Side-chain replacements in a nanobody against a bacterial DUF192 protein

The starting design was a nanobody modelled against a bacterial DUF192 domain-containing protein, which it met mainly through its CDR3 loop. All structures and binding outcomes here were computed, and none was measured.

Target sequence: MHRFSVEVMRTDADRSRGLMYRRSMAADHGMLFDFERTEPVSMWMKNTYLSLDMLFIRADGLIARIAAETEPLSTAIIPSGEPVLAVLELNAGTAARLGLRTGDRVEHPLFRKGR

Starting nanobody: EVQLVESGGGLVQPGGSLRLSCAASGFSLSPFGAIHWVRRAPGKGEELVARIILADGDTYYADSVKGRFTISADISKNTAYLQMNSLRVEDTAVYYCARLNGYGVSDDSIDYLFHWGQGTLVTVSS

The predicted pose of the binder on its target:
Amino acid sequence: MHRFSVEVMRTDADRSRGLMYRRSMAADHGMLFDFERTEPVSMWMKNTYLSLDMLFIRADGLIARIAAETEPLSTAIIPSGEPVLAVLELNAGTAARLGLRTGDRVEHPLFRKGR
Amino acid sequence: EVQLVESGGGLVQPGGSLRLSCAASGFSLSPFGAIHWVRRAPGKGEELVARIILADGDTYYADSVKGRFTISADISKNTAYLQMNSLRVEDTAVYYCARLNGYGVSDDSIDYLFHWGQGTLVTVSS
């Protein structure tokens, strides 16, 4: 299993800004967006200089989709494809390097509710 | 029940104005989401008319309505609006409010929208 230090985005300001304008992120760090409801979501790379791997995560913690090596500054839609609770953003290439796949489990307190 | 409810449609003469409302019920509009107005004219497909990103107020308007329509939202009233001025016969359509969760939006596709209201009819006729 692989461990990351994540900053959890819960406030409206934090979620809307995300990693915009950031020039770097530590290799063992990530940003976790909590959408509070399980719904289809979409993301983009607007104003985001870092290339990212985006992991779309269901309420049970399973990865529903990985959008790898996203294009910096792109405004193209990156949809979840199905209802999800959260998105985890990591540095680009992390998913490939660690062999992360759809169906893999992300462990975080956010996903342990509602057993 | 989670709903988007449009209102404010009706019959209006060319050159007139209408204000459409889209009220969210059963949930609160989230600043990290976006609200869209989409219209379907008789015999035509769906056209994205306007969109507002709730967090920063960033807007999009179709070329056919620029300068005539204004989208806005009041999160404290859980409602989005479309002010339609200088209406034309070709604006006749059913107008739908639609939303998504998250930040990615498109100016040229609506396939990613998952939550739609029932629509309100706007008829522009002499």

Residues are numbered sequentially along each chain, not by an antibody scheme. In CDR3, N101 and Y103 both formed main-chain hydrogen bonds with target S42, and N101 also bonded to target E39. Y103 lay against target R15, S16, M43 and W44 and hydrogen-bonded to the S16 backbone. Binder S106 and Y112 rested on target I77, and binder F114 on target E39 and P40. From CDR2, I53 leaned on target W44. Each candidate was built from the best design so far, the baseline, and compared with it.

1. The first candidate combined A55I in CDR2 with G104V in CDR3. A55 had no lasting contact with the target, while G104 grazed target W44 and I77. When introduced into this binder, the pair was predicted to impair binding. No reliable bound arrangement emerged, so neither replacement could be singled out, and the baseline stayed.

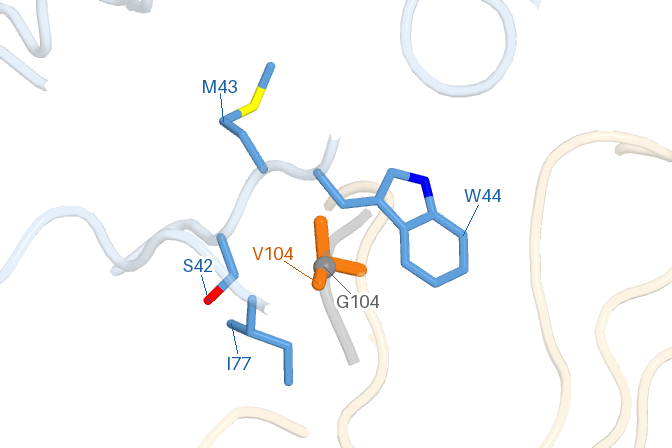
G104V is shown with the old residue in gray, the new side chain in orange, and target S42, M43, W44 and I77 in blue. Only one of the repeated predictions is pictured each time, with dashes for its possible hydrogen bonds; only those that persist from model to model count as bonds in the text.

2. D56S removed a CDR2 carboxylate that lightly touched target K46. In the model, it appeared to leave the binder no better or worse at binding, and it was not kept. The serine made no regular contact, while binder N101 gained one with target F35. The aspartate probably contributed little in this arrangement.

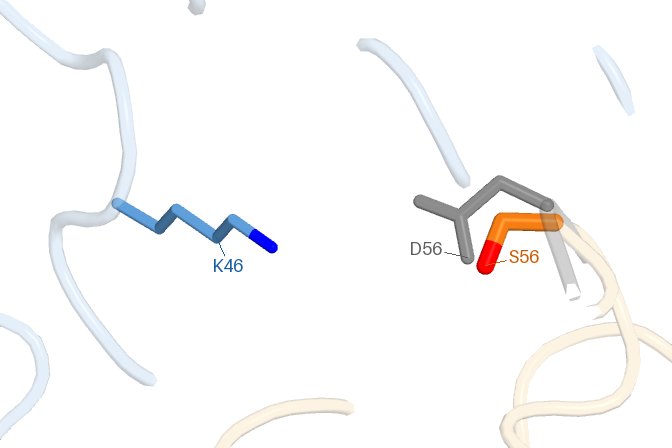
D56S is shown with target K46.

3. Y103W and G104I enlarged both the tyrosine lying against target R15, S16, M43 and W44 and the glycine near target W44 and I77. The variant's predicted affinity sank below the baseline. It could not be placed on the target with confidence, perhaps because the added bulk crowded the loop where it paired with target S42.

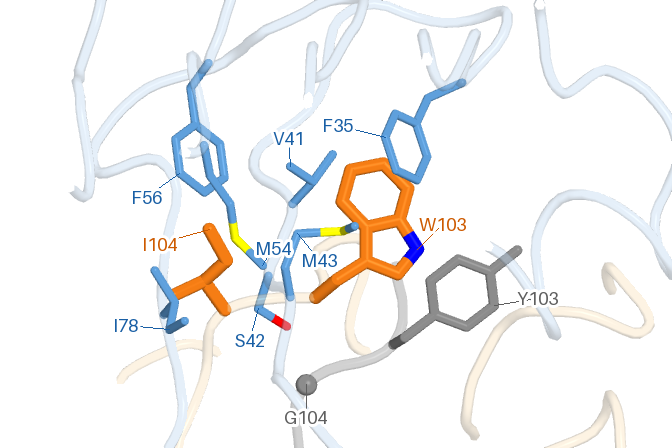
Y103W and G104I are laid onto the earlier design's pose, with target residues including F35, V41, S42 and M43.

4. Y103E and G104V changed the same two positions beside target W44, exchanging the ring for an acid and the glycine for a branched residue. Together they were predicted to impair binding. The model found no dependable complex. Loss of the ring, crowding at binder position 104, or both could have been responsible.

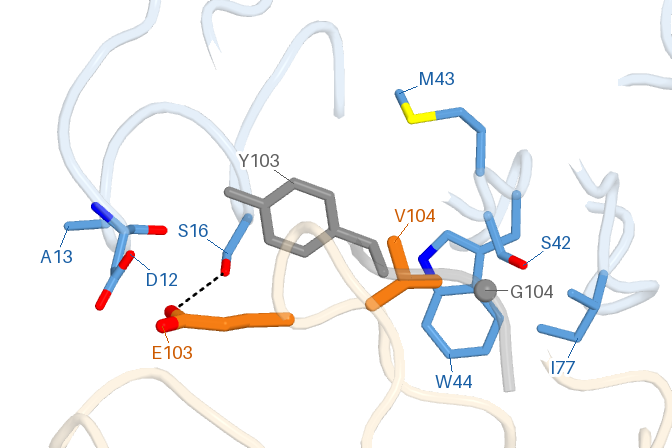
Y103E and G104V are shown with target D12, A13, S16, S42, M43, W44 and I77.

5. G104Y changed only the glycine that skimmed target W44 and I77. In the model, it appeared to leave the binder worse at binding, with no convincing placement. Glycine takes little room and permits backbone angles that other residues resist. A need for either property would fit all the candidates that replaced it.

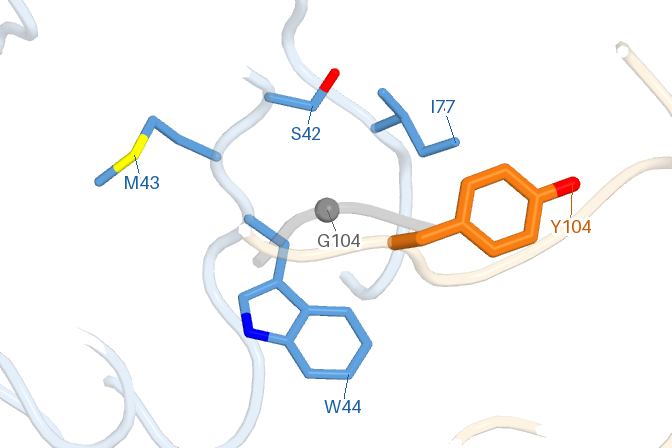
G104Y is shown with target S42, M43, W44 and I77.

6. V105A shortened a CDR3 side chain in glancing contact with target W44, T75 and I77. The variant's predicted affinity stayed about level, and the starting design remained the baseline. The alanine still brushed target W44 and I77, and binder Y103 gained contact with target F35. The valine's methyl groups seemed to add little in this setting.

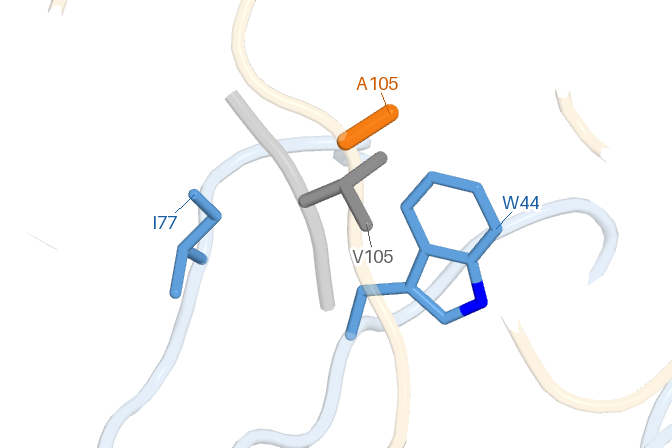
V105A is shown with target W44 and I77.

7. D111N and F114L were made together in CDR3. D111 had no persistent target contact, whereas F114 rested on target E39 and P40. When introduced into this binder, the pair was predicted to improve binding, and it became the baseline. N111 also stayed clear of the target, and L114 kept only the contact with target P40. Binder L100 now met target S42, while Y103 traded its bond to the backbone of target S16 for one to the side chain and drew away from target R15 and M43. The smaller leucine may have let the loop settle differently, but this candidate did not separate the two replacements.

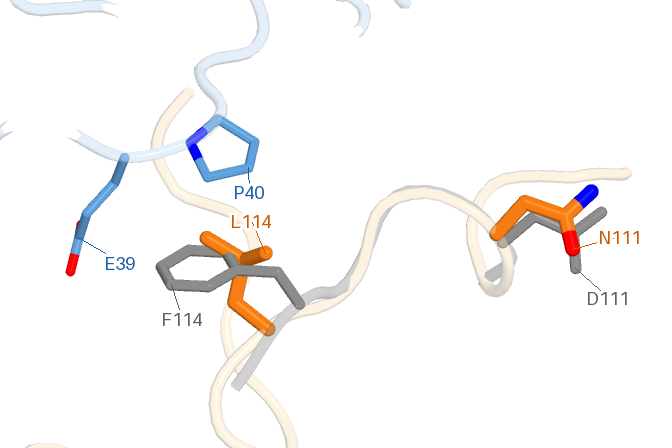
F114L and D111N are shown with target E39 and P40.

8. P31F in CDR1 was paired with A55I in CDR2. The proline lay against target D12, and the alanine just reached target S16. In the model, the pair appeared to leave the binder better at binding, and both were carried forward. F31 only brushed target D12, but I55 covered target D12, A13 and S16. Binder F32 gained a backbone hydrogen bond to target D12 and contacts with target S16 and M43. Fuller coverage of this helical patch was a plausible reason, though neither replacement could take the credit alone.

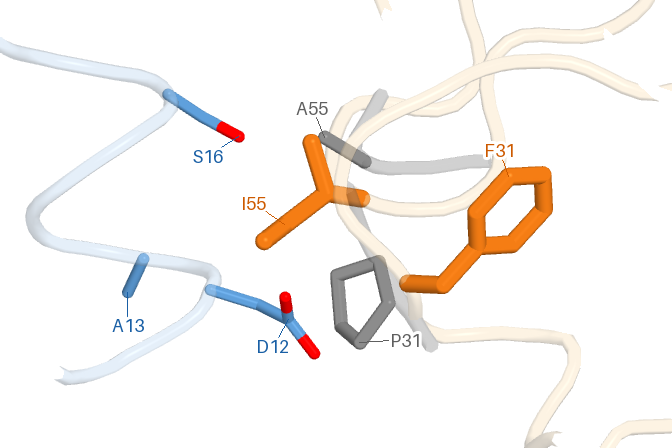
A55I and P31F are shown with target D12, A13 and S16.

9. N101T and Y103F altered both residues paired with the main chain of target S42. N101 also hydrogen-bonded to target E39 and the P40 backbone, while Y103 bonded to target S16 and lay against S16 and W44. The variant's predicted affinity fell below the baseline. T101 kept the bonds to target E39 and S42 and touched V41, but lost the P40 bond. F103 spread over more of the target but lacked the hydroxyl for bonding to S16, and binder F32 lost contacts with the target helix. The added packing apparently did not repay these losses, although the replacements were not tested apart.

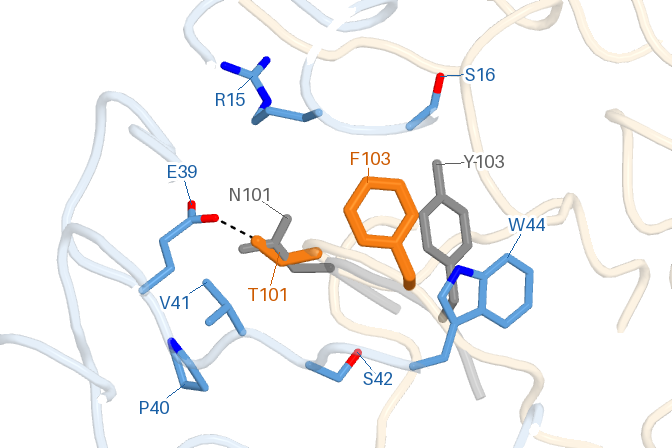
Y103F and N101T are shown with target R15, S16, E39, P40, V41, S42 and W44.

10. G102F and V105N came next. G102 lightly touched target S42, and V105 by now formed main-chain hydrogen bonds with target T75 and I77. When introduced together, they were predicted to impair binding severely. No trustworthy bound structure resulted. A ring between the two residues holding target S42 may not have fitted, but the polar asparagine could also have been at fault.

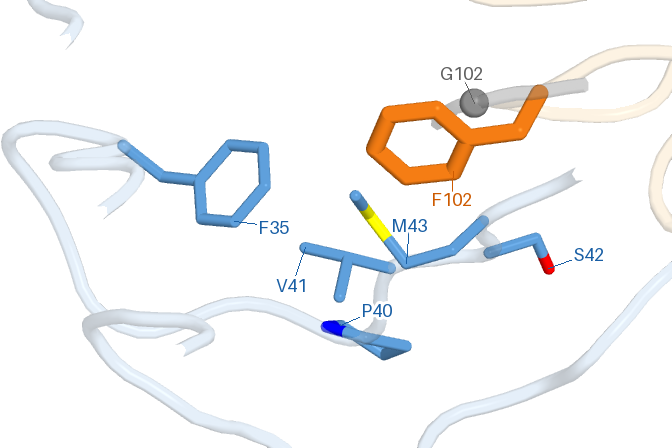
G102F is shown with target F35, P40, V41, S42 and M43.

11. V105A was tried on the current baseline, where the valine's backbone paired with target T75 and I77. In the model, it appeared to leave the binder far worse at binding. The alanine kept only the bond to target T75. Binder F32 lost contact with target S16 and M43, and binder Y103 lost its hydrogen bond to S16. Valine favors an extended backbone, which may have mattered more once this pairing had formed. A replacement that was neutral in one background thus proved costly in another.

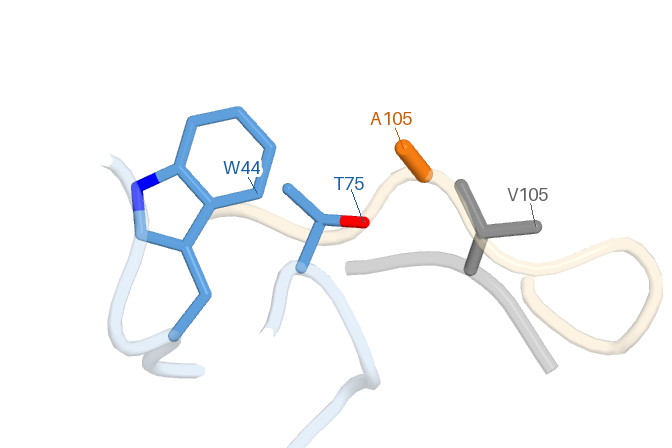
V105A is shown with target W44 and T75.

12. F32V trimmed a CDR1 residue that lay against target R15, S16, F35 and M43 and made a backbone hydrogen bond to target D12. The variant's predicted affinity rose far above the baseline, which it replaced. The binder shifted, leaving V32 without a stable contact and bringing F31 onto target D12, A13 and S16. Binder I55 lost its contact with target S16, Y103 its bond to that side chain, and binder D58 its salt bridge with target K46. Removing one ring probably let its neighbor seat better on the helix, so a residue's many contacts did not guarantee that it helped.

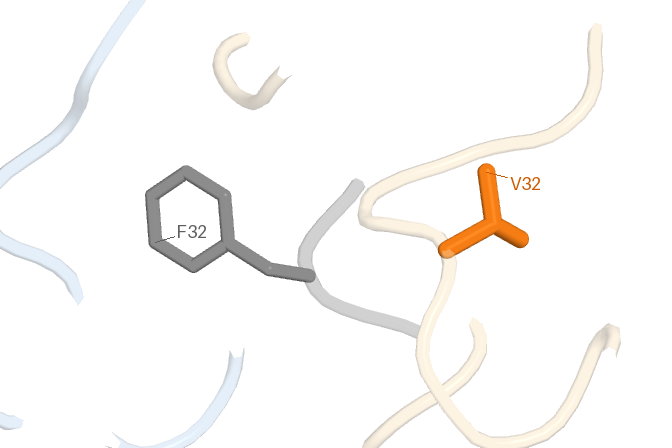
F32V is shown with the old binder laid onto the new pose and no target residue near enough to draw.

13. Y103K replaced the ring that lay against target S16, M43 and W44, in a residue that also bonded to the backbones of target S16 and S42. When introduced into this binder, it was predicted to impair binding greatly. The lysine kept the same packing partners and the S42 pairing, and bonded to the backbone of target R15 instead of S16. Binder V105 lost its main-chain bond to target T75. A flexible, charged chain was probably a poor substitute for a flat ring beside methionine and tryptophan.

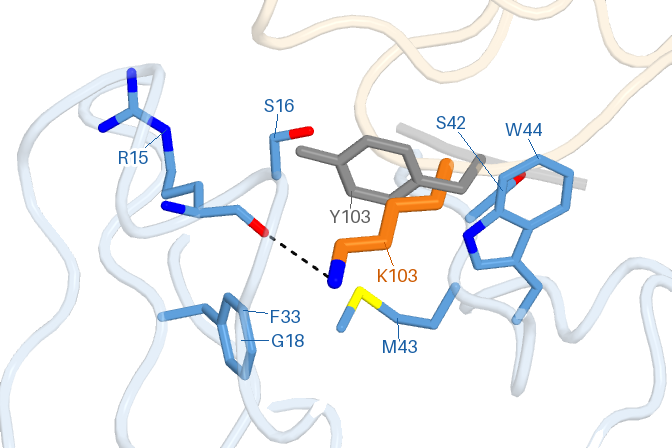
Y103K is shown with target residues including R15, S16, S42, M43 and W44.

14. G33L and V105F added bulk to CDR1 and CDR3. G33 grazed target W44, while V105 rested on target T75 and paired with its backbone. In the model, the pair appeared to leave the binder far worse at binding. Its position on the target became uncertain, and crowding at either site was a possible cause.

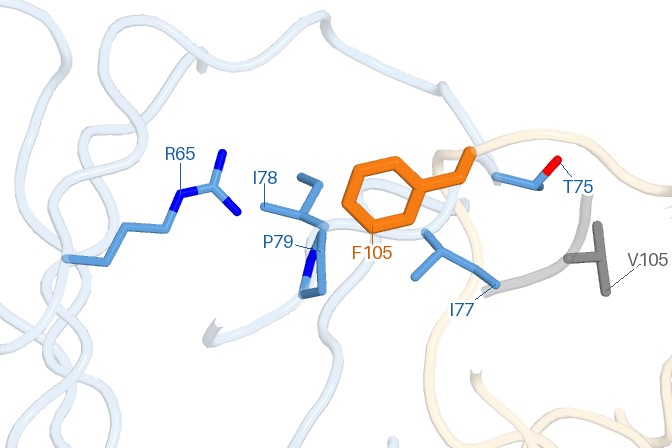
V105F is laid onto the earlier design's pose, with target R65, T75, I77, I78 and P79.

15. N111D restored the starting aspartate at a CDR3 position with no sustained target contact. The variant's predicted affinity rose above the baseline, and the replacement was kept. The aspartate made no regular contact either, so the contacts did not explain the gain. The result suggested that F114L had driven the improvement in candidate 7, although the background had since changed.

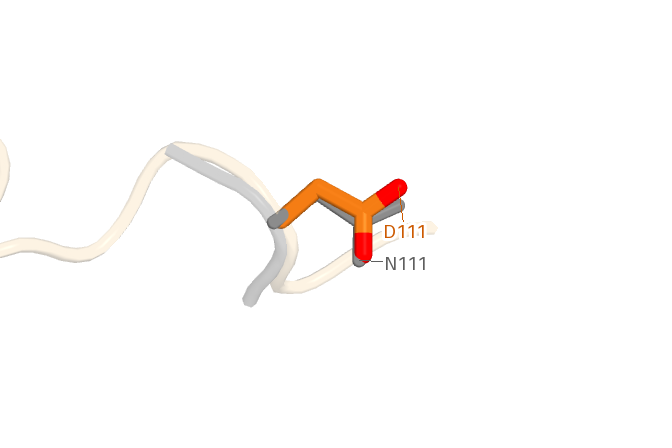
N111D is shown with no target residue close enough to draw.

16. I53L and V105W changed two residues resting on target T75. I53 also touched target W44, and V105 paired with the T75 backbone. When introduced into this binder, they were predicted to impair binding sharply, and they were dropped. L53 retained only target W44, while W105 touched target T75 without the main-chain bond. Both replacements removed a beta-branched side chain, and either may have spoiled the fit there.

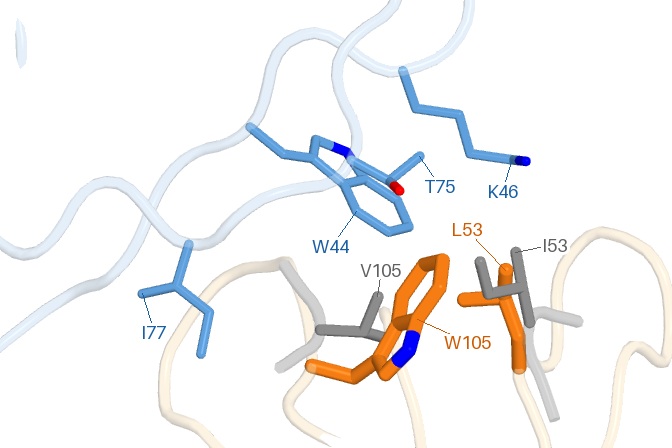
V105W and I53L are shown with target W44, K46, T75 and I77.

The best design overall was candidate 15, which differed from the start by P31F, F32V, A55I and F114L. It was predicted to bind far better than the start, and its interface was modelled with confidence.

Final nanobody: EVQLVESGGGLVQPGGSLRLSCAASGFSLSFVGAIHWVRRAPGKGEELVARIILIDGDTYYADSVKGRFTISADISKNTAYLQMNSLRVEDTAVYYCARLNGYGVSDDSIDYLLHWGQGTLVTVSS

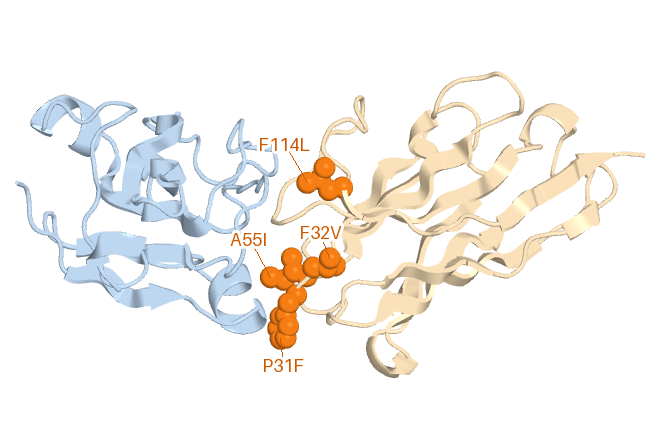
The whole final complex is shown with the target in pale blue, the binder in pale orange, and the side chains that differ from the start as orange spheres.

The predictions favored a binder whose CDR3 backbone paired with target S42, through N101 and Y103, and with target T75, through V105. The preferred side chains were an asparagine at 101 bonding to target E39 and the P40 backbone, a compact branched valine at 105, and a tyrosine at 103. That tyrosine set its ring among target R15, S16, F35, M43 and W44 and bonded to the S16 backbone.

Around this core, the favored design placed aromatic F31 on the target helix beside a smaller V32, and carried leucine at 114. Binder I53 covered target W44 and T75, binder L100 and Y112 met target I77, and binder I55 and D56 met target K46, the latter through a salt bridge. Aspartate was preferred to asparagine at binder position 111. The predictions argued against bulk at binder G104, lysine at 103, phenylalanine at 32 beside F31, and alanine at 105 once the backbone pairing had formed. Enlarging binder G33 or G102 also looked risky, although each was tested only alongside another replacement.